# Variants of an antibody Fv against a DUF7683 domain-containing protein

Target, a DUF7683 domain-containing protein from Gammaproteobacteria: MIDFKYKVRRYIAEYSEETEELIAEHELIDFDLNKFKIEFGEINPEQPMFGCYPISPSNISFLEKYLGNELKWDFQKSSFFVEARAI

Starting Fv, with its heavy chain (HC) and light chain (LC) each numbered sequentially: VH: QVQLQQSGPRLVRPSQTLSLTCAISGDSITRRNLLWSWIRQSPSRGLEWLGRTFYNKEWYNYYAVSVKSRITVNPDTSRNQFTLQLNSVTPEDTALYYCARSHNDVFLRGDSGYWGQGTLVTVSS VL: QSALTQPASVSGSPGQSITISCTGTSSDVGGYILFSWYQQHPDKAPKVLLYDTSKRPSGVSSRFSGSKSGNTASLTISGLQAEDQADYHCSSDHGVRRWVFGGGTKLTVL

The predicted pose of the binder on its target:
Amino acid sequence: MIDFKYKVRRYIAEYSEETEELIAEHELIDFDLNKFKIEFGEINPEQPMFGCYPISPSNISFLEKYLGNELKWDFQKSSFFVEARAI
Amino acid sequence: QVQLQQSGPRLVRPSQTLSLTCAISGDSITRRNLLWSWIRQSPSRGLEWLGRTFYNKEWYNYYAVSVKSRITVNPDTSRNQFTLQLNSVTPEDTALYYCARSHNDVFLRGDSGYWGQGTLVTVSS
Amino acid sequence: QSALTQPASVSGSPGQSITISCTGTSSDVGGYILFSWYQQHPDKAPKVLLYDTSKRPSGVSSRFSGSKSGNTASLTISGLQAEDQADYHCSSDHGVRRWVFGGGTKLTVL
């Protein structure tokens, strides 16, 4: 609903802790804005979550419901974020 | 009206810790989707983002790889301010240091960043 | 190391138009990311001139415009005035993890 002004691609971005480079983007399947806002603490009803939201180990079980393939979570080597990109 | 006021020493000896403070008025350091950064500027490196802190359910910190082993950015919610600590400084850390506020999401707000007045820090024996 | 490349200097005469380029990777310039231009006069903090590639904050003259194509963003200043003499920085802010600045461009108005 809040995304009506923009077509966006929703994914998990993985960045190297050593080099800061983007390693991979992991597509989110059946993205649910309201459930993601609750999980990531976005309380503004007009916020479409177009920013960059850090992922911690406590978010893994929630996120795996929205991933088509198993993601290897290594928080020592990588940082992970929920991101959006315009299409 | 949001204002960022910097304070801290202007001369630091090599191998010591550089410490700066950024006090915030007109906004709260715990307001979600705001990012609180330190940036420095030198003739040889230009503008260089060092790191940031922000609050969203909990506190997060992200640092540039070039300084990651030496930097800490700490929020202080009771004083509505945040600090920079940069350890083991060398003369290459001599720069004009700025604090800044920015937004995580730019499409809904339209504003971009407020900067402090700048603090020139010289690292010299 | 700077991931955004700008010319070191440009010059122009009053009334002319000039363009400053900023080239980087698709992750820093292309795609959907906060890309901004800052103006910095001597002894002053940088001031946001354009955000989201081409949007002007309140109080910024319409003589300043921005665009991007592929991995290159452009700042255009039309009708150059003496007060436009300053340093100009492009910037790519990827939200929370990384904020990258170009090397800066010194504009001289002759």
């Amino acid at each position: 609903m809040i995304d009506f002004k923009y077509k966006v691609r929703r994914y998990i971005a993985e960045y190297s802790e050593e080099t800061e480079e983007l390693i991979a983007e992991h597509e989110l399947i059946d993205f649910d804005l309201n459930k993601f806002k609750i999980e990531f603490g976005e309380i503004n009803p007009e916020q479409p979550m177009f920013g960059c939201y850090p992922i911690s180990p406590s978010n893994i079980s929630f996120l795996e419901k929205y991933l088509g393939n198993e993601l290897k979570w290594d928080f020592q080597k990588s940082s992970f974020f929920v991101e959006a990109r315009a299409i | 009206q949001v204002q960022l006021q910097q304070s801290g020493p202007r001369l630091v000896r090599p191998s010591q810790t550089l410490s700066l403070t950024c006090a915030i008025s007109g906004d709260s350091i715990t307001r979600r989707n705001l990012l609180w950064s330190w940036i420095r500027q030198s003739p040889s490196r230009g503008l260089e983002w060092l790191g940031r802190t922000f609050y969203n359910k909990e506190w997060y910190n992200y640092y540039a790889v070039s300084v990651k082993s030496r930097i800490t950015v700490n929020p202080d919610t009771s004083r509505n301010q945040f600090t920079l600590q940069l350890n083991s400084v060398t003369p290459e850390d001599t720069a004009l240091y700025y604090c800044a506020r920015s937004h995580n999401d730019v499409f809904l707000r339209g504003d971009s960043g407020y900067w402090g007045q700048g603090t020139l820090v010289t690292v010299s024996s | 190391q700077s991931a955004l490349t700008q010319p070191a200097s440009v010059s122009g005469s009053p009334g002319q138009s000039i363009t400053i380029s900023c080239t980087g990777t698709s992750s820093d310039v292309g795609g959907y990311i906060l890309f901004s231009w800052y103006q910095q006069h001597p002894d002053k903090a940088p001031k946001v001139l354009l955000y989201d590639t081409s949007k002007r904050p309140s109080g910024v003259s319409s003589r300043f415009s921005g665009s991007k194509s592929g991995n290159t963003a452009s700042l255009t200043i039309s009708g150059l005035q003496a007060e436009d003499q300053a340093d100009y920085h492009c910037s790519s802010d990827h939200g929370v993890r990384r904020w990258v600045f170009g090397g800066g461009t010194k504009l001289t108005v002759l």

All structures and changes in binding described here were computed, and none was measured.

## 1. Leucine at LC 95

With leucine in place of LC Gly95, predicted affinity rose over the starting design, and this candidate became the incumbent. The CDR-L3 glycine had only grazed target Cys52, whereas leucine lay against both Gly51 and Cys52, probably filling unused space. HC Val106 also gained a main-chain hydrogen bond with target Phe50, and HC Phe107 reached target Val8 and Ala86.

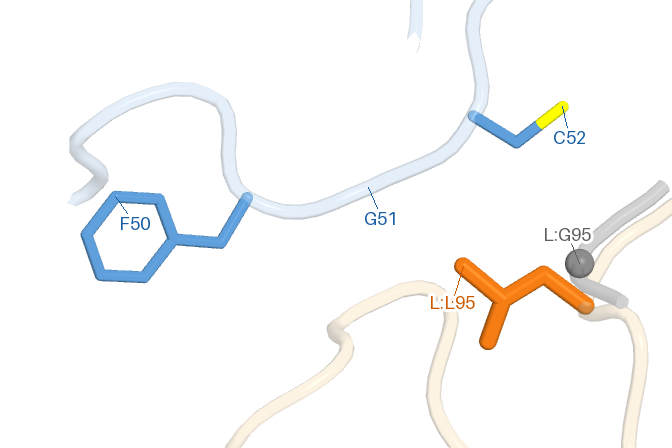
Leucine in place of LC Gly95, with the old residue gray, the new one orange, and target Phe50, Gly51 and Cys52 blue. The close-ups each come from a single predicted structure, whose polar contacts are dashed; the discussion ignores those that don't recur across predictions.

## 2. Tyrosine at HC 104

Tyrosine in place of HC Asn104 made predicted affinity fall sharply. This CDR-H3 asparagine had nestled against target Gly51 and Cys52 and hydrogen-bonded to the latter's backbone. Tyrosine only brushed target Cys52 and Tyr53, and HC Val106 lost its hold on target Phe50. The ring was probably too bulky for so close an approach.

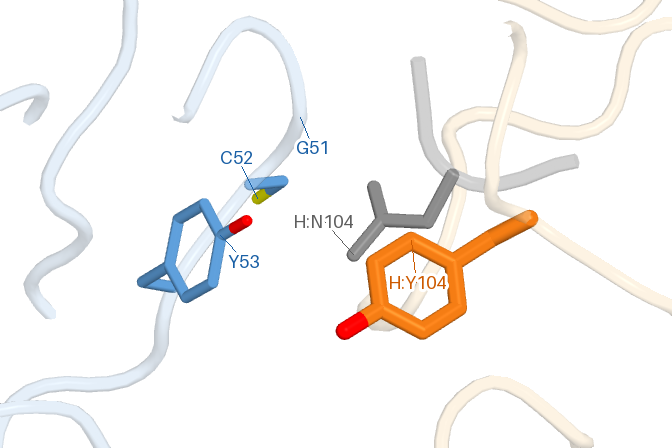
Tyrosine in place of HC Asn104, beside target Gly51, Cys52 and Tyr53.

## 3. Serine at HC 104

Serine in place of HC Asn104 left predicted affinity about level, and the incumbent stayed. Serine gave up the hydrogen bond and most of the packing, but the pose shifted and new contacts formed, including those of HC Val65 with target Glu18 and Glu20. Set beside tyrosine, this suggested that excess bulk cost more here than a missing hydrogen bond.

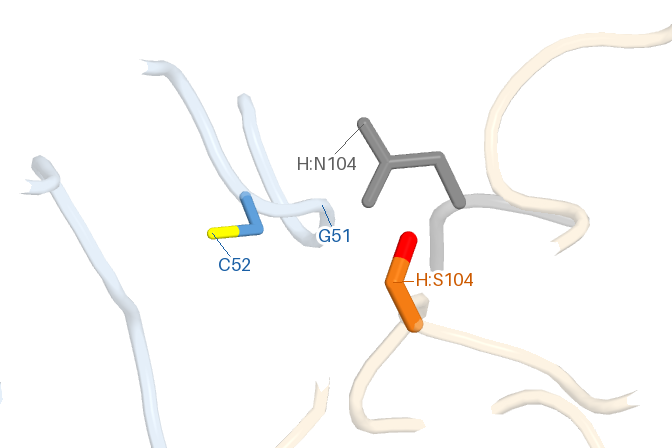
Serine in place of HC Asn104, beside target Gly51 and Cys52.

## 4. Serine at HC 56 and lysine at LC 97

This candidate had serine in place of HC Asn56 and lysine in place of LC Arg97. Predicted affinity increased, and both edits were carried forward. In CDR-H2, serine preserved asparagine's hydrogen bond to the backbone of target Phe40. In CDR-L3, lysine rested on target Tyr15 and Phe81 as arginine had, and added a salt bridge with target Glu83. LC Tyr32 meanwhile traded its bond to that glutamate for bonds to the backbone of target Phe50 and Gly51. Neither edit could be credited alone.

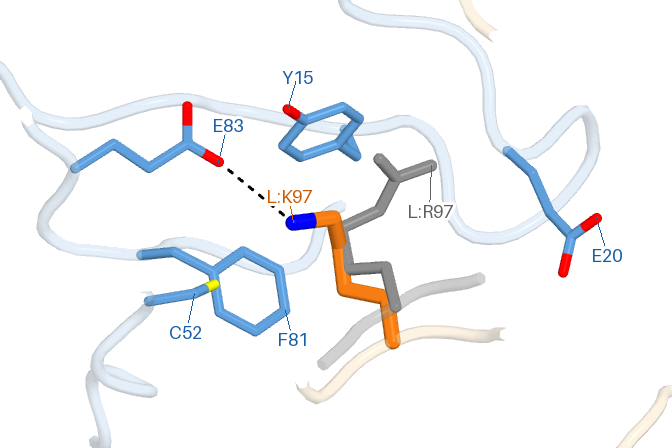
Lysine in place of LC Arg97, with target residues including Tyr15, Phe81 and Glu83.

## 5. Lysine at HC 33

With lysine in place of HC Asn33, predicted affinity decreased greatly. Both side chains at this CDR-H1 position lay against target Gln47, so the local contacts explained little. Although some contacts formed elsewhere, HC Arg32 came away from target Ile43 and HC Ser56 lost its bond to target Phe40. The longer, positive side chain may have unsettled its neighbours.

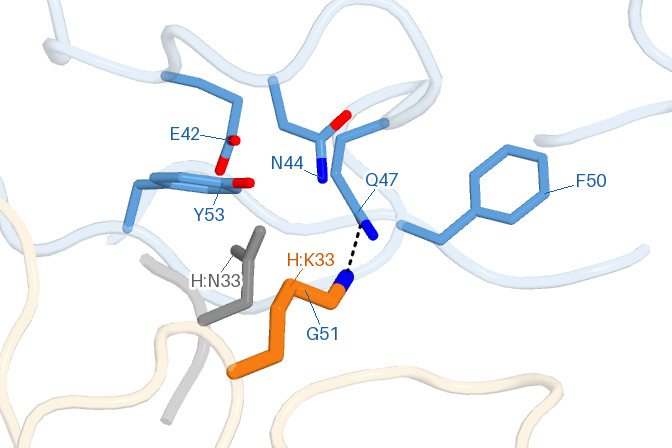
Lysine in place of HC Asn33, with target residues including Glu42, Asn44 and Gln47.

## 6. Aspartate at HC 33 and HC 107

Aspartate went in place of both HC Asn33 and HC Phe107, and predicted affinity fell steeply. HC Asp33 hydrogen-bonded to target Gln47 but brought its negative charge close to target Glu42. In CDR-H3, phenylalanine had covered a hydrophobic patch of target Tyr6, Val8, Phe50 and Ala86, of which aspartate only skimmed Phe50. Repulsion and lost packing were both plausible causes, and the pairing could not separate them.

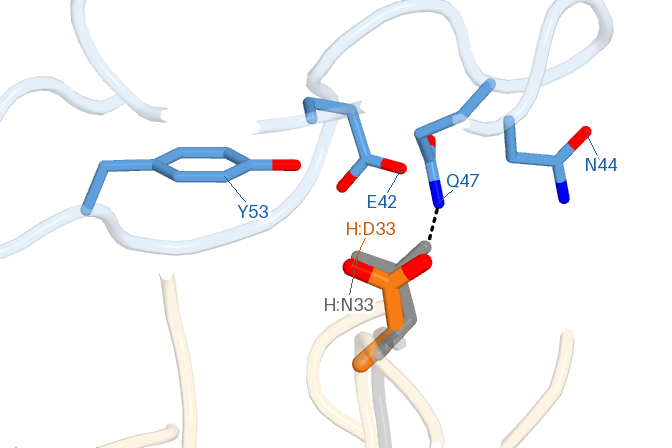
Aspartate in place of HC Asn33, near target Glu42, Asn44, Gln47 and Tyr53.

## 7. Methionine at HC 32 and isoleucine at HC 105

Methionine in place of HC Arg32, together with isoleucine in place of HC Asp105, decreased predicted affinity. The CDR-H1 arginine had bonded to the backbone of target Gly41 and leaned on Ile43, while methionine settled against target Glu42 and Tyr53. In CDR-H3, isoleucine replaced aspartate's hydrogen bond to target Gln47 with glancing contacts. Each edit removed a polar partner for the target, and either might have caused the decrease.

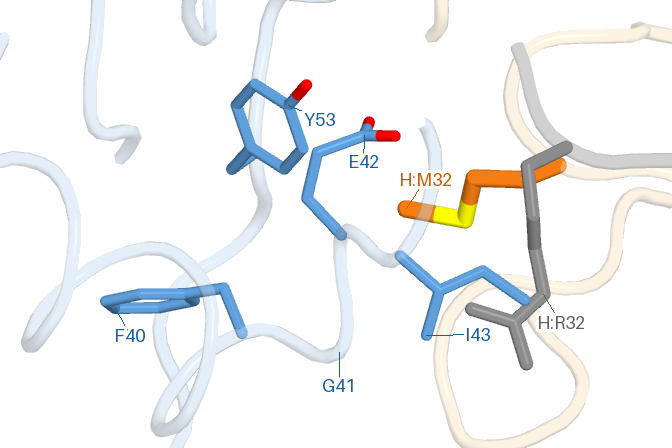
Methionine in place of HC Arg32, with target residues including Gly41, Glu42, Ile43 and Tyr53.

## 8. Arginine at HC 57

When arginine was put in place of HC Lys57, predicted affinity fell. Both residues reached from CDR-H2 to hydrogen-bond with the backbone of target Ile38 and Glu39, but only lysine also lay against target Gly41. LC Tyr32 lost its packing with target Gly51 as well. With the charge unchanged, the broad guanidinium group may simply have fitted less snugly.

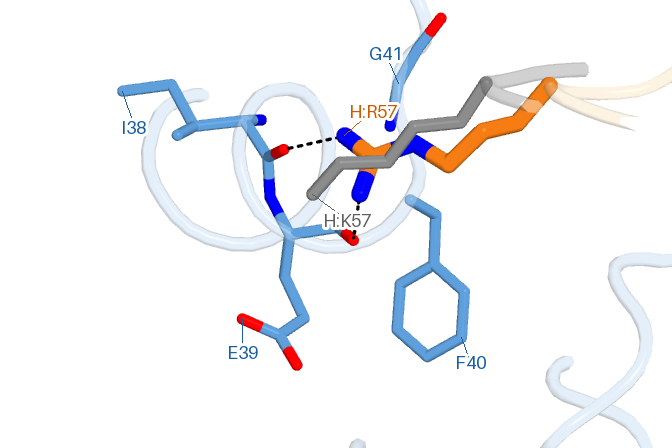
Arginine in place of HC Lys57, alongside target Ile38, Glu39, Phe40 and Gly41.

## 9. Serine at LC 32

Serine in place of LC Tyr32 increased predicted affinity, giving a new incumbent. The local contacts did not explain this. The CDR-L1 tyrosine had bonded to the backbone of target Phe50, Gly51 and Ala84 and packed broadly, whereas serine hardly reached target Arg85.

Elsewhere, HC Val65 gained a main-chain hydrogen bond to target Glu20, and HC Lys68 a salt bridge and hydrogen bond with target Glu17. The links from HC Ser56 to target Phe40 and from LC Lys97 to target Glu83 disappeared. Removing the ring may have let the Fv settle better overall.

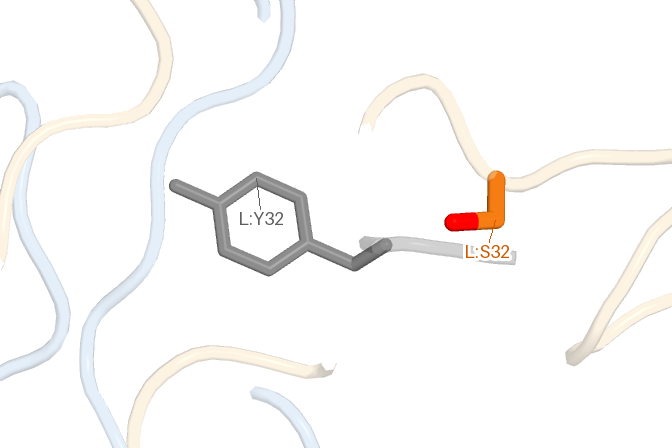
Serine in place of LC Tyr32, with the old binder laid onto the new pose and no target residue close enough to be drawn.

## 10. Proline at LC 96

Proline in place of LC Val96 brought a large fall in predicted affinity. Like valine, it contacted target Cys52 and Phe81 from CDR-L3. However, packing was lost between LC Leu95 and target Gly51, LC Ser27 and target Leu22, and HC Tyr62 and target Pro54. Proline restricts the backbone, and it may have bent the loop enough to disturb these contacts.

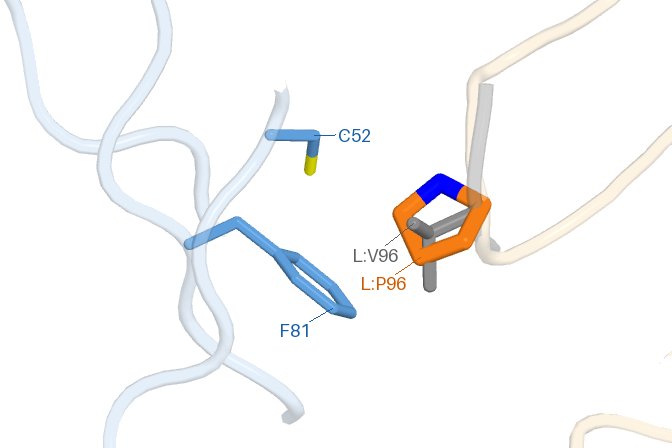
Proline in place of LC Val96, beside target Cys52 and Phe81.

## 11. Valine at HC 105 and aspartate at LC 31

With valine in place of HC Asp105 and aspartate in place of LC Gly31, predicted affinity decreased. Valine met target Ile2 but gave up the hydrogen bond to target Gln47 and the packing against Phe50. In CDR-L1, position 31 kept its main-chain bond to target Arg85. The contacts pointed toward HC 105, although the edits were not tested separately.

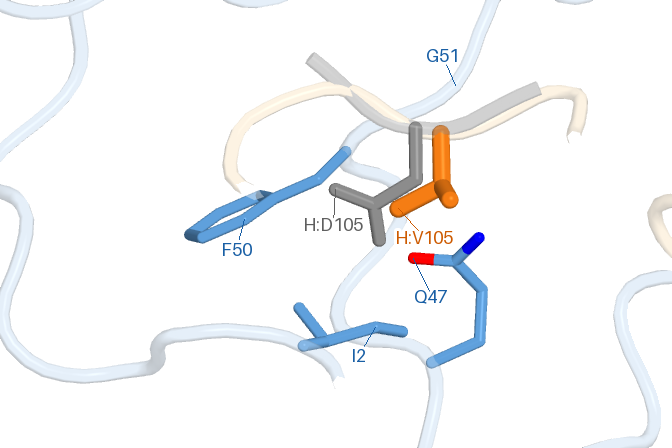
Valine in place of HC Asp105, with target Ile2, Gln47, Phe50 and Gly51.

## 12. Glutamate at LC 31

Glutamate in place of LC Gly31 left predicted affinity essentially unchanged, so glycine was retained. The hydrogen bond to target Arg85 came from the binder's main chain and survived the edit. No salt bridge formed, so placing an acid near that arginine apparently added nothing.

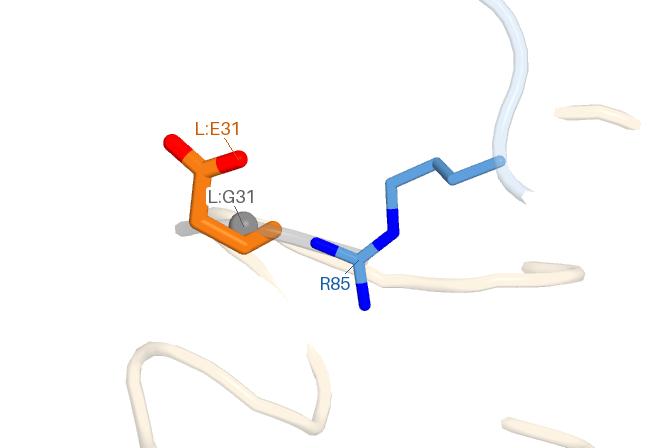
Glutamate in place of LC Gly31, near target Arg85.

## 13. Valine at LC 95

Valine was tried in place of LC Leu95, and predicted affinity fell far below the incumbent's. Valine still met target Cys52 but no longer reached Gly51, and the main-chain bond between HC Val106 and target Phe50 vanished. Both contacts had also been absent with glycine, which suggested that leucine's reach helped seat this stretch of the target against CDR-H3.

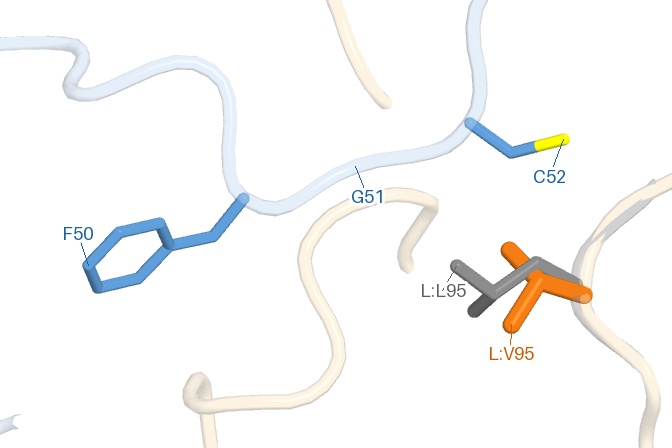
Valine in place of LC Leu95, beside target Phe50, Gly51 and Cys52.

## 14. Methionine at LC 96

Methionine in place of LC Val96 decreased predicted affinity sharply. It kept valine's contacts with target Cys52 and Phe81 and added target Pro54, so the contacts did not account for the result. Taken with proline, it hinted that the site suited valine's compact, branched shape on an undistorted backbone.

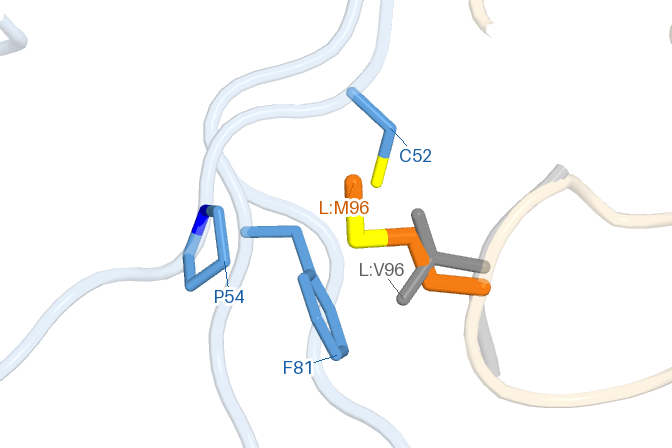
Methionine in place of LC Val96, with target Cys52, Pro54 and Phe81.

## 15. Histidine at HC 104 and arginine at LC 27

This candidate combined histidine in place of HC Asn104 with arginine in place of LC Ser27, and its predicted affinity fell greatly. Histidine lay against target Tyr53, abandoning asparagine's contacts with target Gly51 and Cys52. The CDR-L1 arginine kept serine's contact with target Leu22 and bonded to target Tyr15, but sat near the like charge of target Arg85. LC His94 lost its hydrogen bond to target Tyr15, and HC Val106 its bond to target Phe50. Either edit could have been responsible.

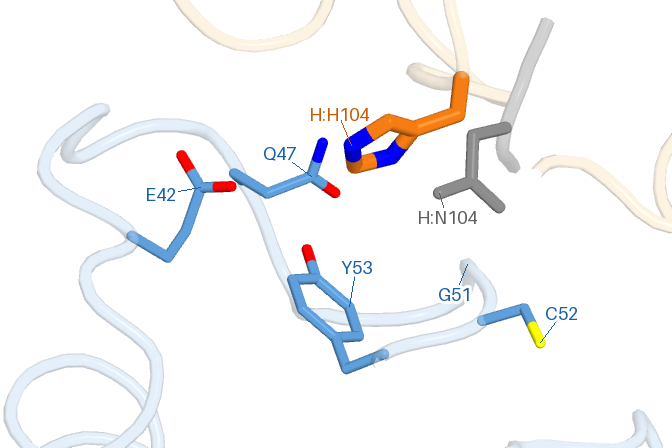
Histidine in place of HC Asn104, with target residues including Gly51, Cys52 and Tyr53.

## 16. Arginine at LC 27

On its own, arginine in place of LC Ser27 produced a large decrease in predicted affinity. It lay against target Tyr15 as well as Leu22, while LC His94 lost its hold on that tyrosine and LC Lys97 its salt bridge with target Glu17. Arginine seemed to displace more useful partners. Since it was so costly alone, the previous candidate could not reveal the effect of histidine.

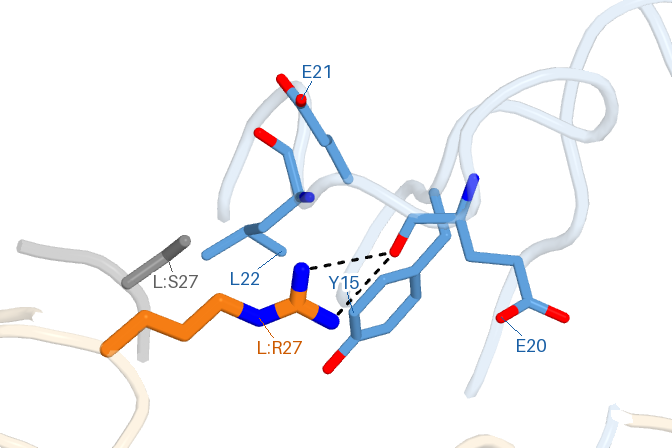
Arginine in place of LC Ser27, near target Tyr15, Glu20, Glu21 and Leu22.

## 17. Methionine at HC 107

With methionine in place of HC Phe107, predicted affinity fell. Methionine maintained contact with target Tyr6, Phe50 and Ala86 but missed Val8. A flexible hydrophobic chain probably covered this partly aromatic patch less fully than a flat ring did.

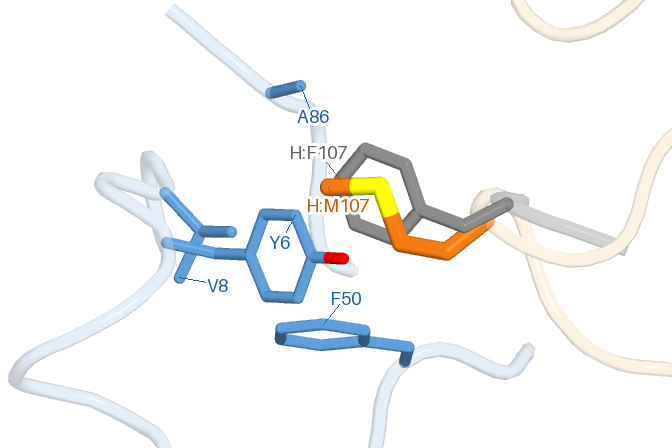
Methionine in place of HC Phe107, with target Tyr6, Val8, Phe50 and Ala86.

## The final design and what the target wants

The best design was candidate 9, whose predicted affinity was far above that of the start and whose interface was modelled with confidence. It carried serine in place of HC Asn56, serine in place of LC Tyr32, leucine in place of LC Gly95 and lysine in place of LC Arg97.

Final sequence: VH: QVQLQQSGPRLVRPSQTLSLTCAISGDSITRRNLLWSWIRQSPSRGLEWLGRTFYSKEWYNYYAVSVKSRITVNPDTSRNQFTLQLNSVTPEDTALYYCARSHNDVFLRGDSGYWGQGTLVTVSS VL: QSALTQPASVSGSPGQSITISCTGTSSDVGGSILFSWYQQHPDKAPKVLLYDTSKRPSGVSSRFSGSKSGNTASLTISGLQAEDQADYHCSSDHLVKRWVFGGGTKLTVL

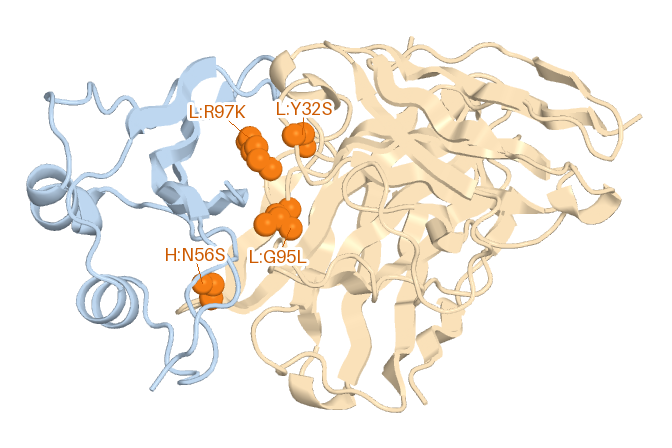
The whole final complex, with the target pale blue, the binder pale orange and the side chains that differ from the start as orange spheres.

The predictions favored a close fit around target Phe50, Gly51 and Cys52. That meant leucine's reach at LC 95, compact valine at LC 96, and a small polar residue, asparagine or serine, at HC 104. Beside these, they favored the aromatic ring of HC Phe107 over target Tyr6, Val8, Phe50 and Ala86.

Around this core, they favored keeping polar partners: HC Lys57 for the backbone of target Glu39, HC Asn33 for target Glu42 and, on the evidence of paired edits only, HC Arg32 for target Gly41 and HC Asp105 for target Gln47. HC Lys68, LC Lys97 and LC Arg98 supplied positive charge to the acidic target loop bearing Glu17 and Glu20, while HC Phe54, Tyr60 and Tyr62 covered target Pro54, though none of these was tested alone. In CDR-L1, small serines were preferred at LC 27 and LC 32, and LC 31 tolerated glutamate.

The predictions argued against tyrosine at HC 104, lysine at HC 33, arginine at LC 27, a shorter side chain at LC 95, and proline or methionine at LC 96. Even conservative exchanges, arginine at HC 57 and methionine at HC 107, decreased predicted affinity, suggesting that a binder must match this target's shape as well as its charge and hydrophobicity.